Fitting an antibody to a Phytophthora RxLR effector

How does an antibody grip a surface that mixes oily rings with charges of both signs? Covering the rings can pay, but burying a charge without a partner is costly. That is the problem posed by a mostly helical site on an RxLR effector protein from Phytophthora parasitica.

The target sequence: MVKKGKATVSTKVRDMVLWKEYQKTIGKKFTDLQITEAWLRDGRTLDDVFDRWIRLDKSPKQAAKNLVAYGTTPGQLYNVLRNRNMNLREMRPIWQSVGMSDSQLRTIRLKLQG

The starting antibody Fv: VH: EVQLQESGPGLVQPSQSLSITCTVSGFSLTKAFMHWVRQSPGKGLEWLGVIGALGLESYNAAFISRLSISKDNSKSQVFFKMNSLQTNDTAIYFCVREQILGSYHYYWGQGTLVTVSA VL: DVLMTQTPLSLPVSLGDQASISCRSSQTLSSSNRVSNLEWYLQKPGQSPKLLIYKVSNRFSGVPDRFSGSGSGTDFTLKISRVEAADLGVYYCFQFLGLRGTFGGGTKLEIK

A model of the two together, with the target as the first chain:
């Protein structure tokens, strides 16, 4: 019951409840981008914020879009995706979805791996 | 040049509302967190709330029921409104710019004194 | 909200002394997935507060290296290795966990 699947579901519900309660308190709804900004300003790492969006059932493309919209650089995004053990085939669709080029990806990969 | 100027009423009667406008120049409100802080002899510095670059608001729990912060990016203005003032709300009120992307840059306004007196 | 307990409230010194100011939070401000947003400010009489240290230990631009910040978890310290007259005033710690800030109560650094 307290296994990985239960902890993941419990964490997801907790994150949703906290934001729903806060939105009720101030009488406003917040966008994904506003929530992303809040987590990053709270000092959360890009990796943590990416994973939080995944736990909330956003696709990797949507999670990446949320990070880039707040100013995540191509090098930073590469590191987030690499830290999740994505190969180039997995990275490319995500990379392209945020408006970054294949030549940028190749250049950054060579520079950071070298 | 970064400038922040608070404009408030100076004197407010008990139970009335306080409105302060922070007018900024030299940066875009879409790239800054704008904080409100007050200072009084009895309580020192108190953080009141913030409005983020994308407009997300966060408030000190003691003030959330009577404080609202908003902004108009095109006018470079941040608005502070607090209801139901009492004499212990007498303080100097500051707006504070924070930039968290790139180099750190913190800039405090000069502050505006608000006196709550019958 | 996170409570910040700052000690001492008053710190009398002689010029040239080392000074140490403590700030304790009611909750941990750091973890493996979160950078601590702990800052130190100096306010001189008649002036707005000025940032000295951000993220626990980073000196703000133009702040002399005799100022140093340290700490983790719930316990944080500002040290001044050799107090000068320009350092006198009121020091505040500030935390910003969960986008809700709290100042410490202040420490007045003053001449004995």
């Amino acid at each position: 019951m307290v296994k990985k699947g239960k902890a993941t579901v419990s964490t997801k519900v907790r994150d949703m409840v906290l934001w729903k309660e806060y939105q009720k308190t101030i009488g406003k709804k917040f966008t994904d981008l506003q929530i992303t900004e809040a987590w990053l300003r709270d000092g959360r790492t890009l990796d943590d914020v990416f994973d939080r969006w995944i736990r909330l059932d956003k696709s990797p493309k949507q999670a990446a879009k949320n990070l880039v919209a707040y100013g995540t650089t191509p090098g930073q995004l590469y590191n987030v995706l690499r830290n999740r053990n994505m190969n180039l085939r997995e990275m490319r669709p995500i990379w392209q979805s945020v408006g970054m080029s294949d030549s940028q990806l190749r250049t950054i990969r060579l520079k950071l791996q070298g | 040049e970064v400038q922040l100027q608070e404009s408030g009423p100076g004197l407010v009667q008990p139970s009335q509302s306080l409105s302060i406008t922070c007018t900024v120049s030299g940066f875009s409100l879409t790239k800054a967190f704008m904080h409100w802080v007050r200072q009084s002899p009895g309580k020192g510095l108190e953080w009141l709330g913030v409005i983020g670059a994308l407009g997300l608001e966060s408030y000190n729990a003691a003030f959330i029921s009577r404080l609202s912060i908003s902004k108009d990016n095109s006018k470079s203005q941040v608005f502070f409104k607090m209801n139901s003032l009492q004499t212990n709300d007498t303080a100097i009120y500051f707006c504070v710019r924070e930039q968290i992307l790139g180099s750190y840059h913190y800039y405090w306004g000069q502050g505006t004194l608000v006196t709550v007196s019958a | 909200d996170v409570l910040m307990t700052q000690t001492p409230l008053s710190l009398p010194v002689s010029l040239g002394d080392q000074a140490s100011i403590s700030c304790r939070s009611s909750q941990t401000l750091s973890s493996s997935n979160r950078v601590s947003n702990l800052e130190w400010y100096l306010q001189k009489p008649g002036q707005s507060p000025k940032l000295l240290i951000y993220k626990v230990s980073n000196r703000f631009s133009g702040v002399p290296d005799r100022f140093s910040g340290s700490g983790s978890g719930t316990d944080f310290t500002l040290k001044i290795s050799r107090v000068e007259a320009a350092d006198l005033g009121v020091y505040y710690c500030f935390q910003f966990l969960g986008l809700r800030g709290t100042f410490g109560g202040g420490t007045k650094l003053e001449i004995k």

Numbering runs sequentially along each chain. Antibody residues are marked VH or VL, and unmarked residues belong to the target. All structures and binding changes here come from a model's predictions, not from measurement.

At the start, CDR-H2 lies across W19, Y22, F30 and the helix carrying L33, Q34, E37 and A38. CDR-H3 reaches R41 and Y70, while the VL loops meet R41, D42, G43 and D48. Each trial is compared with the template, the best design so far.

The first trial, VH I100E + VL R100Y, is predicted to be tolerated, with no real change. In CDR-H3, glutamate trades nonpolar contact with Y70 for a hydrogen bond, but sits near the like-charged E37. The VL tyrosine finds no lasting partner. VH gains contacts with Y22 while CDR-L1 loses backbone hydrogen bonds, so the effects may cancel. The template stays.

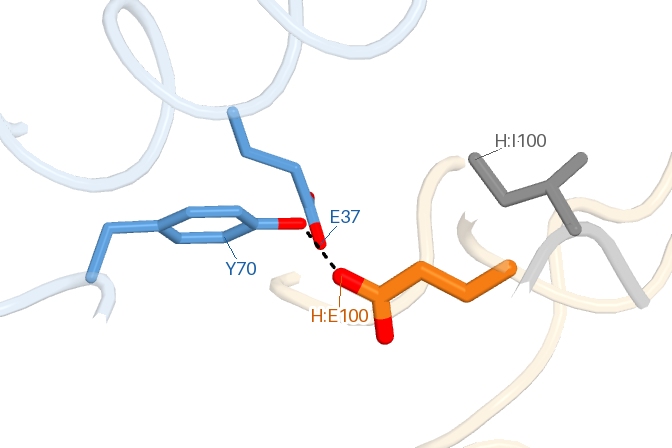
VH I100E near E37 and Y70, with the old binder laid onto the new pose; close-ups show old side chains gray, new ones orange and target residues blue. Throughout, dashed lines are the polar contacts of just the one model drawn; the text follows the consensus of the predictions, so the two can differ.

VH E57D + VH S58W + VL F96I is predicted to be damaging. The model cannot place this variant reliably, so explanations are tentative. A shorter acid may miss the salt bridge from VH E57 to K28, tryptophan adds bulk beside Y22, and isoleucine removes a ring from against R41.

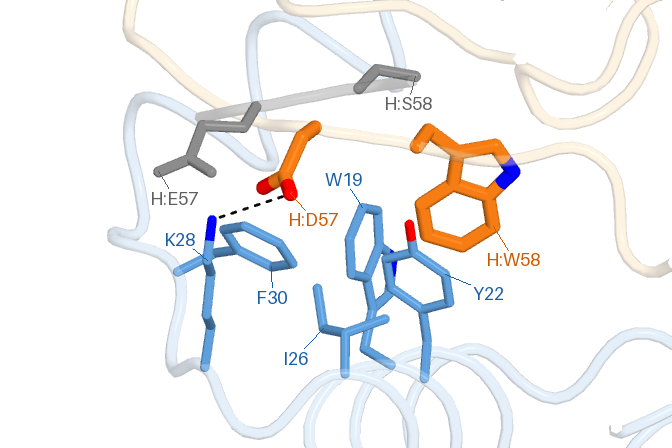
VH E57D + VH S58W with W19, Y22, I26, K28 and F30.

VH L54F + VH G102N is predicted to be advantageous. The CDR-H2 phenylalanine keeps leucine's contacts with L33, Q34 and E37 and extends to A69 and Y70. Nearby, VH L56 gains a backbone hydrogen bond to E37. The asparagine has no steady partner, so the ring's reach is the likelier cause, though the swaps are not separated. Both enter the template.

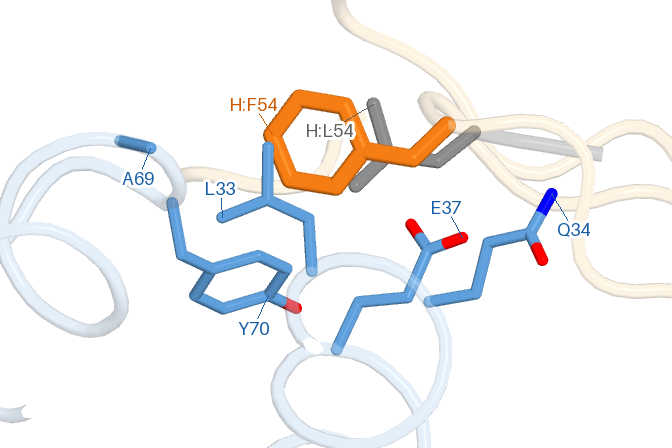
VH L54F with L33, Q34, E37, A69 and Y70.

For VH A53K + VH E98D + VL L99R, the prediction is damaging. Lysine reaches Y70, and the CDR-L3 arginine gains W19 and Y22 while leaving R41. Aspartate keeps the salt bridge to R41 but loses glutamate's snug fit against it. CDR-H2 also loosens at Q34, E37 and A69, which may outweigh the gains.

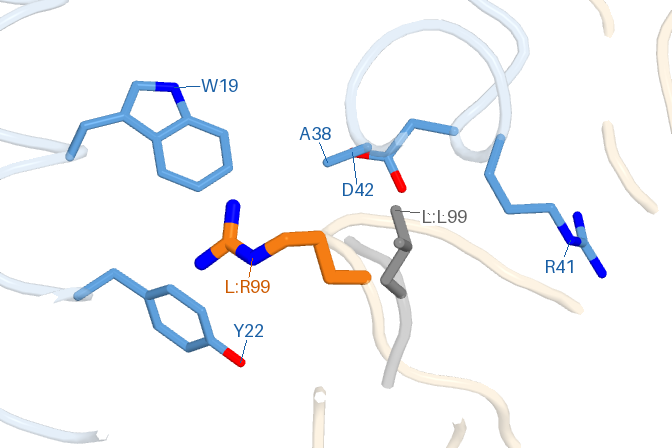
VL L99R with W19, Y22, A38, R41 and D42.

VH L56H + VH S58Y is predicted to be severely damaging, and no dependable complex emerges. VH L56 nestles among W19, F30 and A38, where a polar histidine may be unwelcome. Tyrosine could also crowd the turn of CDR-H2 beside Y22.

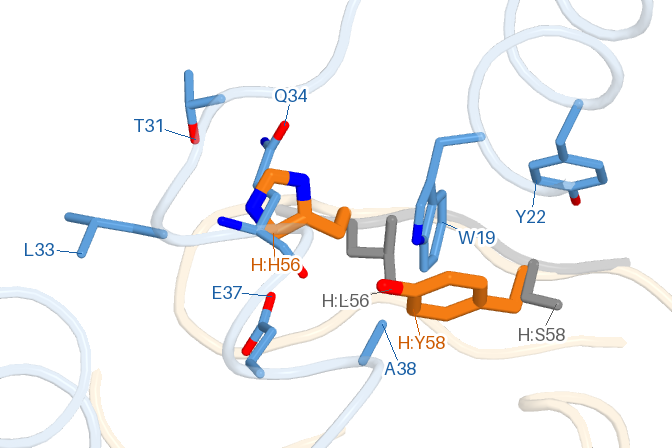
VH L56H + VH S58Y, laid onto the earlier design's pose, with W19, Y22, T31, L33, Q34, E37 and A38.

VL N37G + VL F96I + VL L99H comes out as heavily damaging in the prediction. All three positions border R41, and trimming two of them may leave it poorly supported. With the binding mode uncertain, no single swap can be blamed.

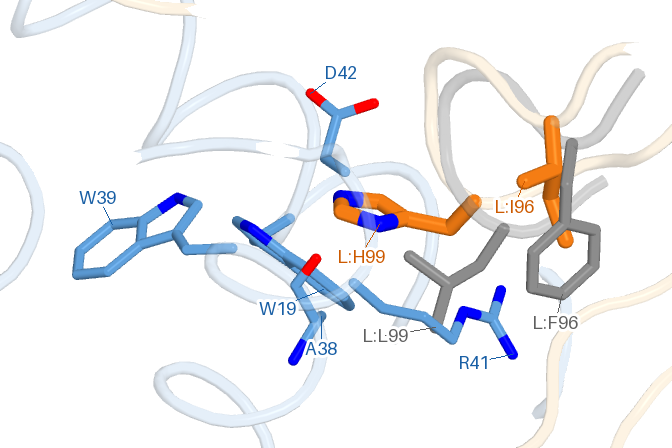
VL L99H + VL F96I with W19, A38, W39, R41 and D42.

VH S58P + VL R34H is predicted to be very damaging, leaving the placement unresolved. Proline restricts the CDR-H2 backbone. In CDR-L1, a shorter, mostly neutral histidine is unlikely to reproduce arginine's salt bridge to D42. Either could matter.

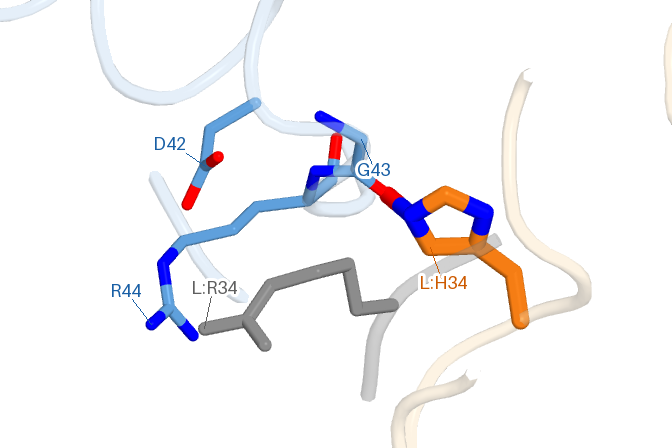
VL R34H with D42, G43 and R44.

The model predicts VH I100Y + VL N33R + VL L97R to be damaging. Tyrosine meets Y70 just as isoleucine does, and VL R97 only grazes D42. VL R33 forms a salt bridge with D48 but also approaches R55. That repulsion, along with CDR-H2 loosening at Q34, E37 and A69, may offset the new charge pair.

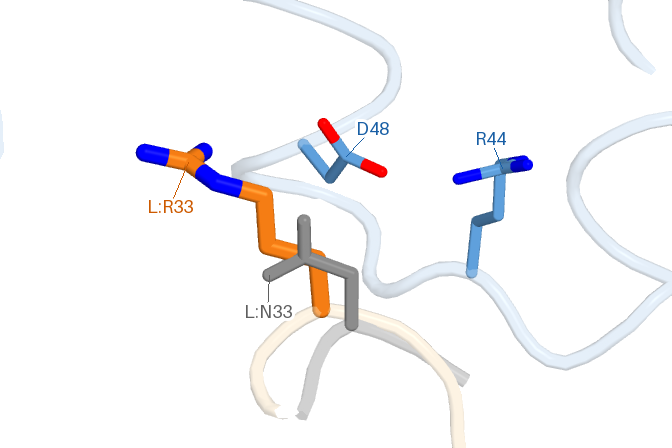
VL N33R with R44 and D48.

VH K31R + VH L56F + VL F96Y is predicted to be advantageous. VH F56 keeps all of leucine's partners and adds Y22, plausibly filling the aromatic patch better, while VH S58 gains a hydrogen bond to Y22. VL Y96 covers D42 as well as R41, and the CDR-H1 arginine merely brushes Y70 and G71. Although VH F54 slips from Q34 and A69, all three swaps are carried forward.

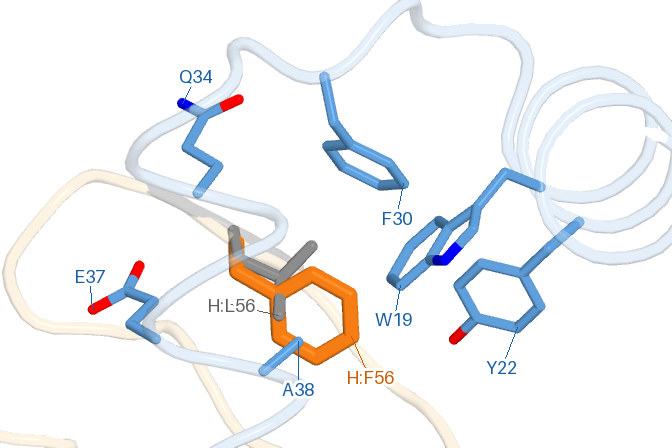
VH L56F with W19, Y22, F30, Q34, E37 and A38.

With VH Y106R + VL G98N + VL L99H, the predicted effect is advantageous. Histidine keeps leucine's contacts with W19, A38 and D42 and adds a backbone hydrogen bond to D42, while asparagine preserves glycine's. VL N37 now bonds to the D42 backbone too, and VH F54 regains A69. This tighter fit may compensate for placing VH R106 near the like-charged R41. The trio joins the template, so VL H99 is acceptable in this company.

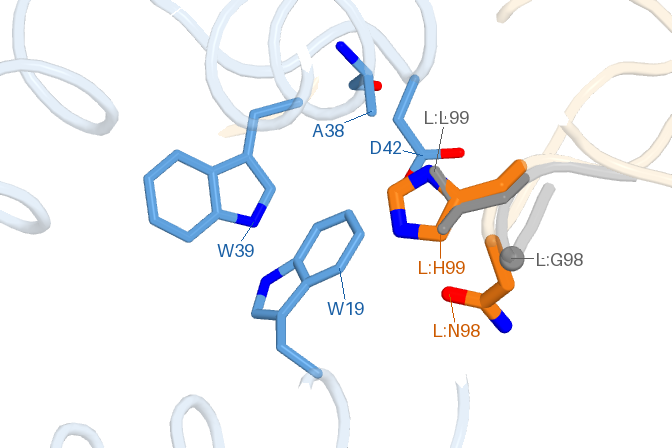
VL L99H + VL G98N with W19, A38, W39 and D42.

VH A53D + VH G55E + VH R106K is predicted to be strongly damaging, with no trustworthy arrangement of the complex. VH A53 and VH G55 both hold E37 through backbone hydrogen bonds, so acids here probably repel the very residue the loop cradles. Lysine keeps the existing charge near R41.

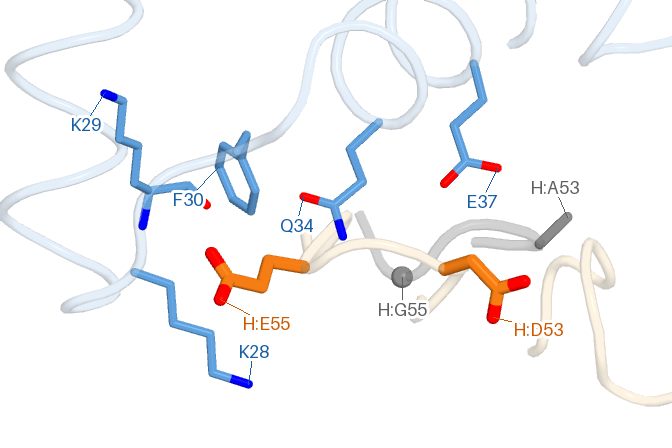
VH G55E + VH A53D, laid onto the earlier design's pose, with K28, K29, F30, Q34 and E37.

Predictions for VH F54I + VH E98A are sharply damaging. Isoleucine keeps the backbone hydrogen bonds and touches Q34, but falls short of A69 and Y70. Alanine gives up both the salt bridge and the close contact with R41. Both losses plausibly contribute.

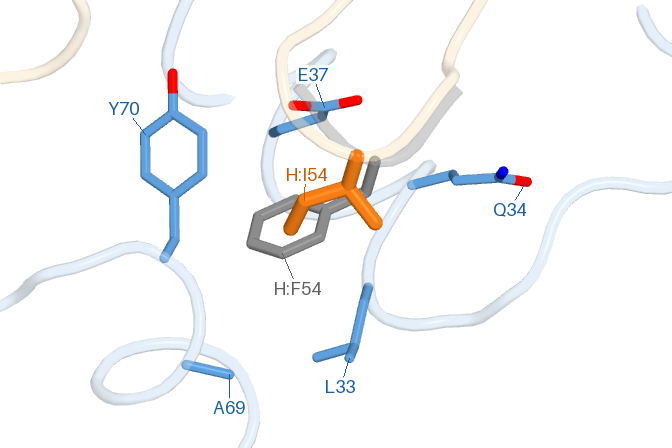
VH F54I with L33, Q34, E37, A69 and Y70.

VH F56L + VH E57T + VL N33D is expected to be highly damaging. Leucine retains only F30 and Q34, and threonine loses the salt bridge to K28 and the backbone bond to Y22. The aspartate pairs with R44 but faces the like-charged D48, apparently little compensation for a weakened CDR-H2.

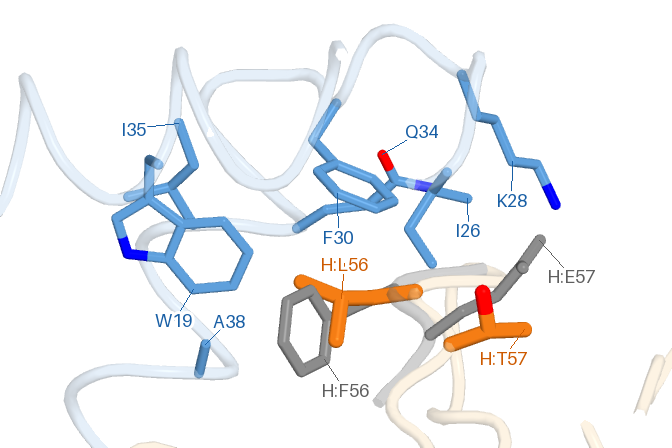
VH F56L + VH E57T with W19, I26, K28, F30, Q34, I35 and A38.

VH F54L + VH I100W + VL R34D is predicted to be badly damaging. Leucine surrenders A69 and Y70, and tryptophan finds nothing beyond the Y70 that isoleucine already meets. The aspartate leaves D42 and G43, perhaps repelled by D42, and neighbouring VL V35 loses its backbone bond to G43.

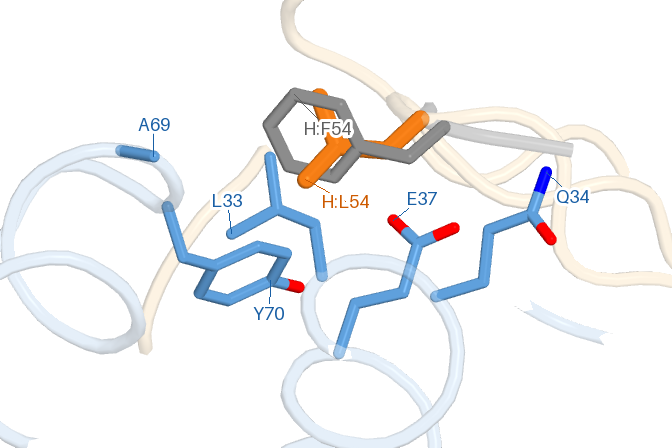
VH F54L with L33, Q34, E37, A69 and Y70.

The conservative set VH R31K + VH F56L + VL V35I is predicted to be very damaging. Isoleucine preserves the backbone bond to G43, and lysine loses only glancing contacts. Leucine, however, lets go of Y22 and E37, and VH G55 loses its bond to E37. This points to the VH F56 ring, without isolating it.

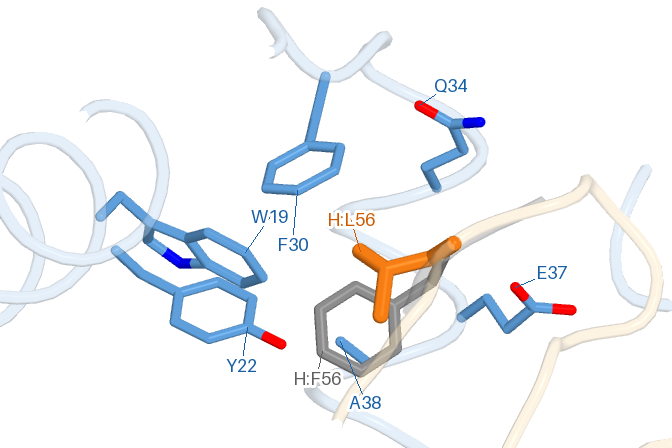
VH F56L with W19, Y22, F30, Q34, E37 and A38.

For VH I100M + VH L101I + VL Y96D, the model predicts a severely damaging effect. Methionine still meets Y70, but isoleucine loses leucine's hold on Y70 and G71. Aspartate gains a salt bridge to R41 at the expense of the ring's cover over R41 and D42. CDR-L1 also loses contacts with R41, G43 and D48, suggesting that the charge pair cannot make up for the poorer fit.

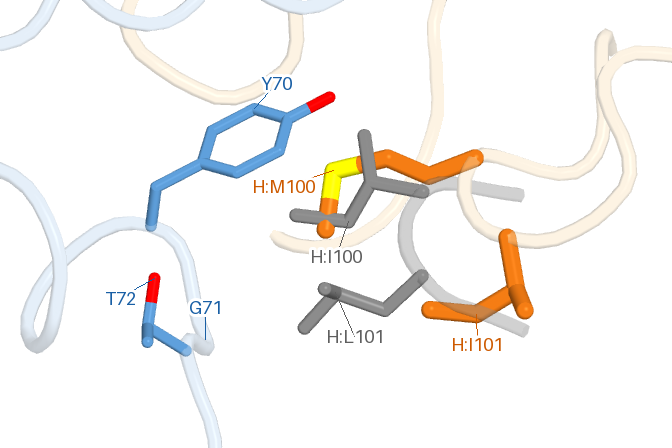
VH L101I + VH I100M with Y70, G71 and T72.

VH F33Y + VH S58K + VL V35A is predicted to be heavily damaging, and the model settles on no reliable fit. Tyrosine may crowd the space where CDR-H1 meets E37 and R41, lysine may disrupt serine's hydrogen bond to Y22, and alanine may give less support to the loop at G43.

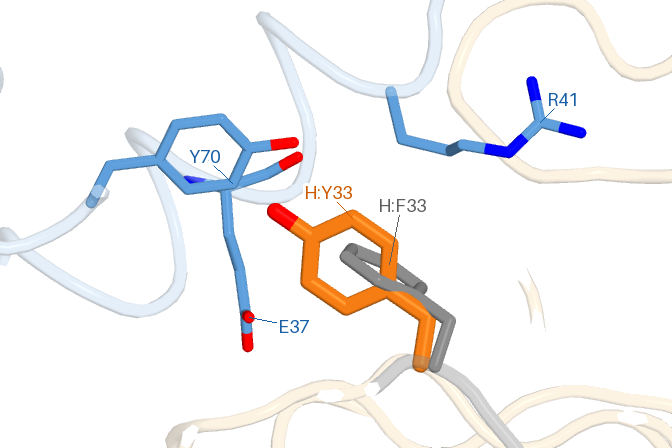
VH F33Y, laid onto the earlier design's pose, with E37, R41 and Y70.

The best design is the template from the tenth trial, with a confidently modelled interface and predicted binding far better than the start. It carries VH K31R + L54F + L56F + G102N + Y106R and VL F96Y + G98N + L99H.

Its sequence: VH: EVQLQESGPGLVQPSQSLSITCTVSGFSLTRAFMHWVRQSPGKGLEWLGVIGAFGFESYNAAFISRLSISKDNSKSQVFFKMNSLQTNDTAIYFCVREQILNSYHRYWGQGTLVTVSA VL: DVLMTQTPLSLPVSLGDQASISCRSSQTLSSSNRVSNLEWYLQKPGQSPKLLIYKVSNRFSGVPDRFSGSGSGTDFTLKISRVEAADLGVYYCFQYLNHRGTFGGGTKLEIK

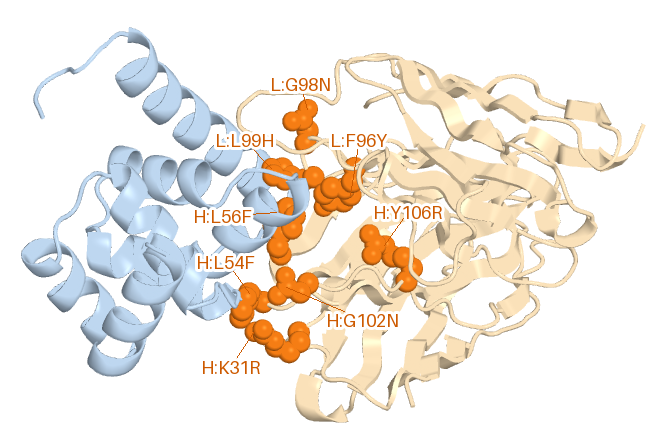
The final complex, with the target pale blue, the binder pale orange and side chains that differ from the start as orange spheres.

Bearing in mind that every swap is tested in company, the predictions favor a CDR-H2 with two nonpolar rings: VH F54 spanning L33 to Y70, and VH F56 among W19, Y22 and F30. Small, uncharged VH A53 and VH G55 offer their backbone to E37, and a small polar VH S58 suits Y22. Full-length glutamates at VH 57 and VH 98 pair with K28 and R41, while VH I100 and VH L101 give Y70 nonpolar cover. Around R41 and D42, the favored arrangement has rings at VH 33 and VL 96, arginine at VL 34, and backbone hydrogen bonds involving CDR-L1, VL N98 and VL H99.

The predictions argue against shrinking the CDR-H2 rings, placing acids beside E37 or D42, and putting bulk or proline at VH 58. They also discourage chasing a new salt bridge when it brings a like charge close or costs an existing snug fit.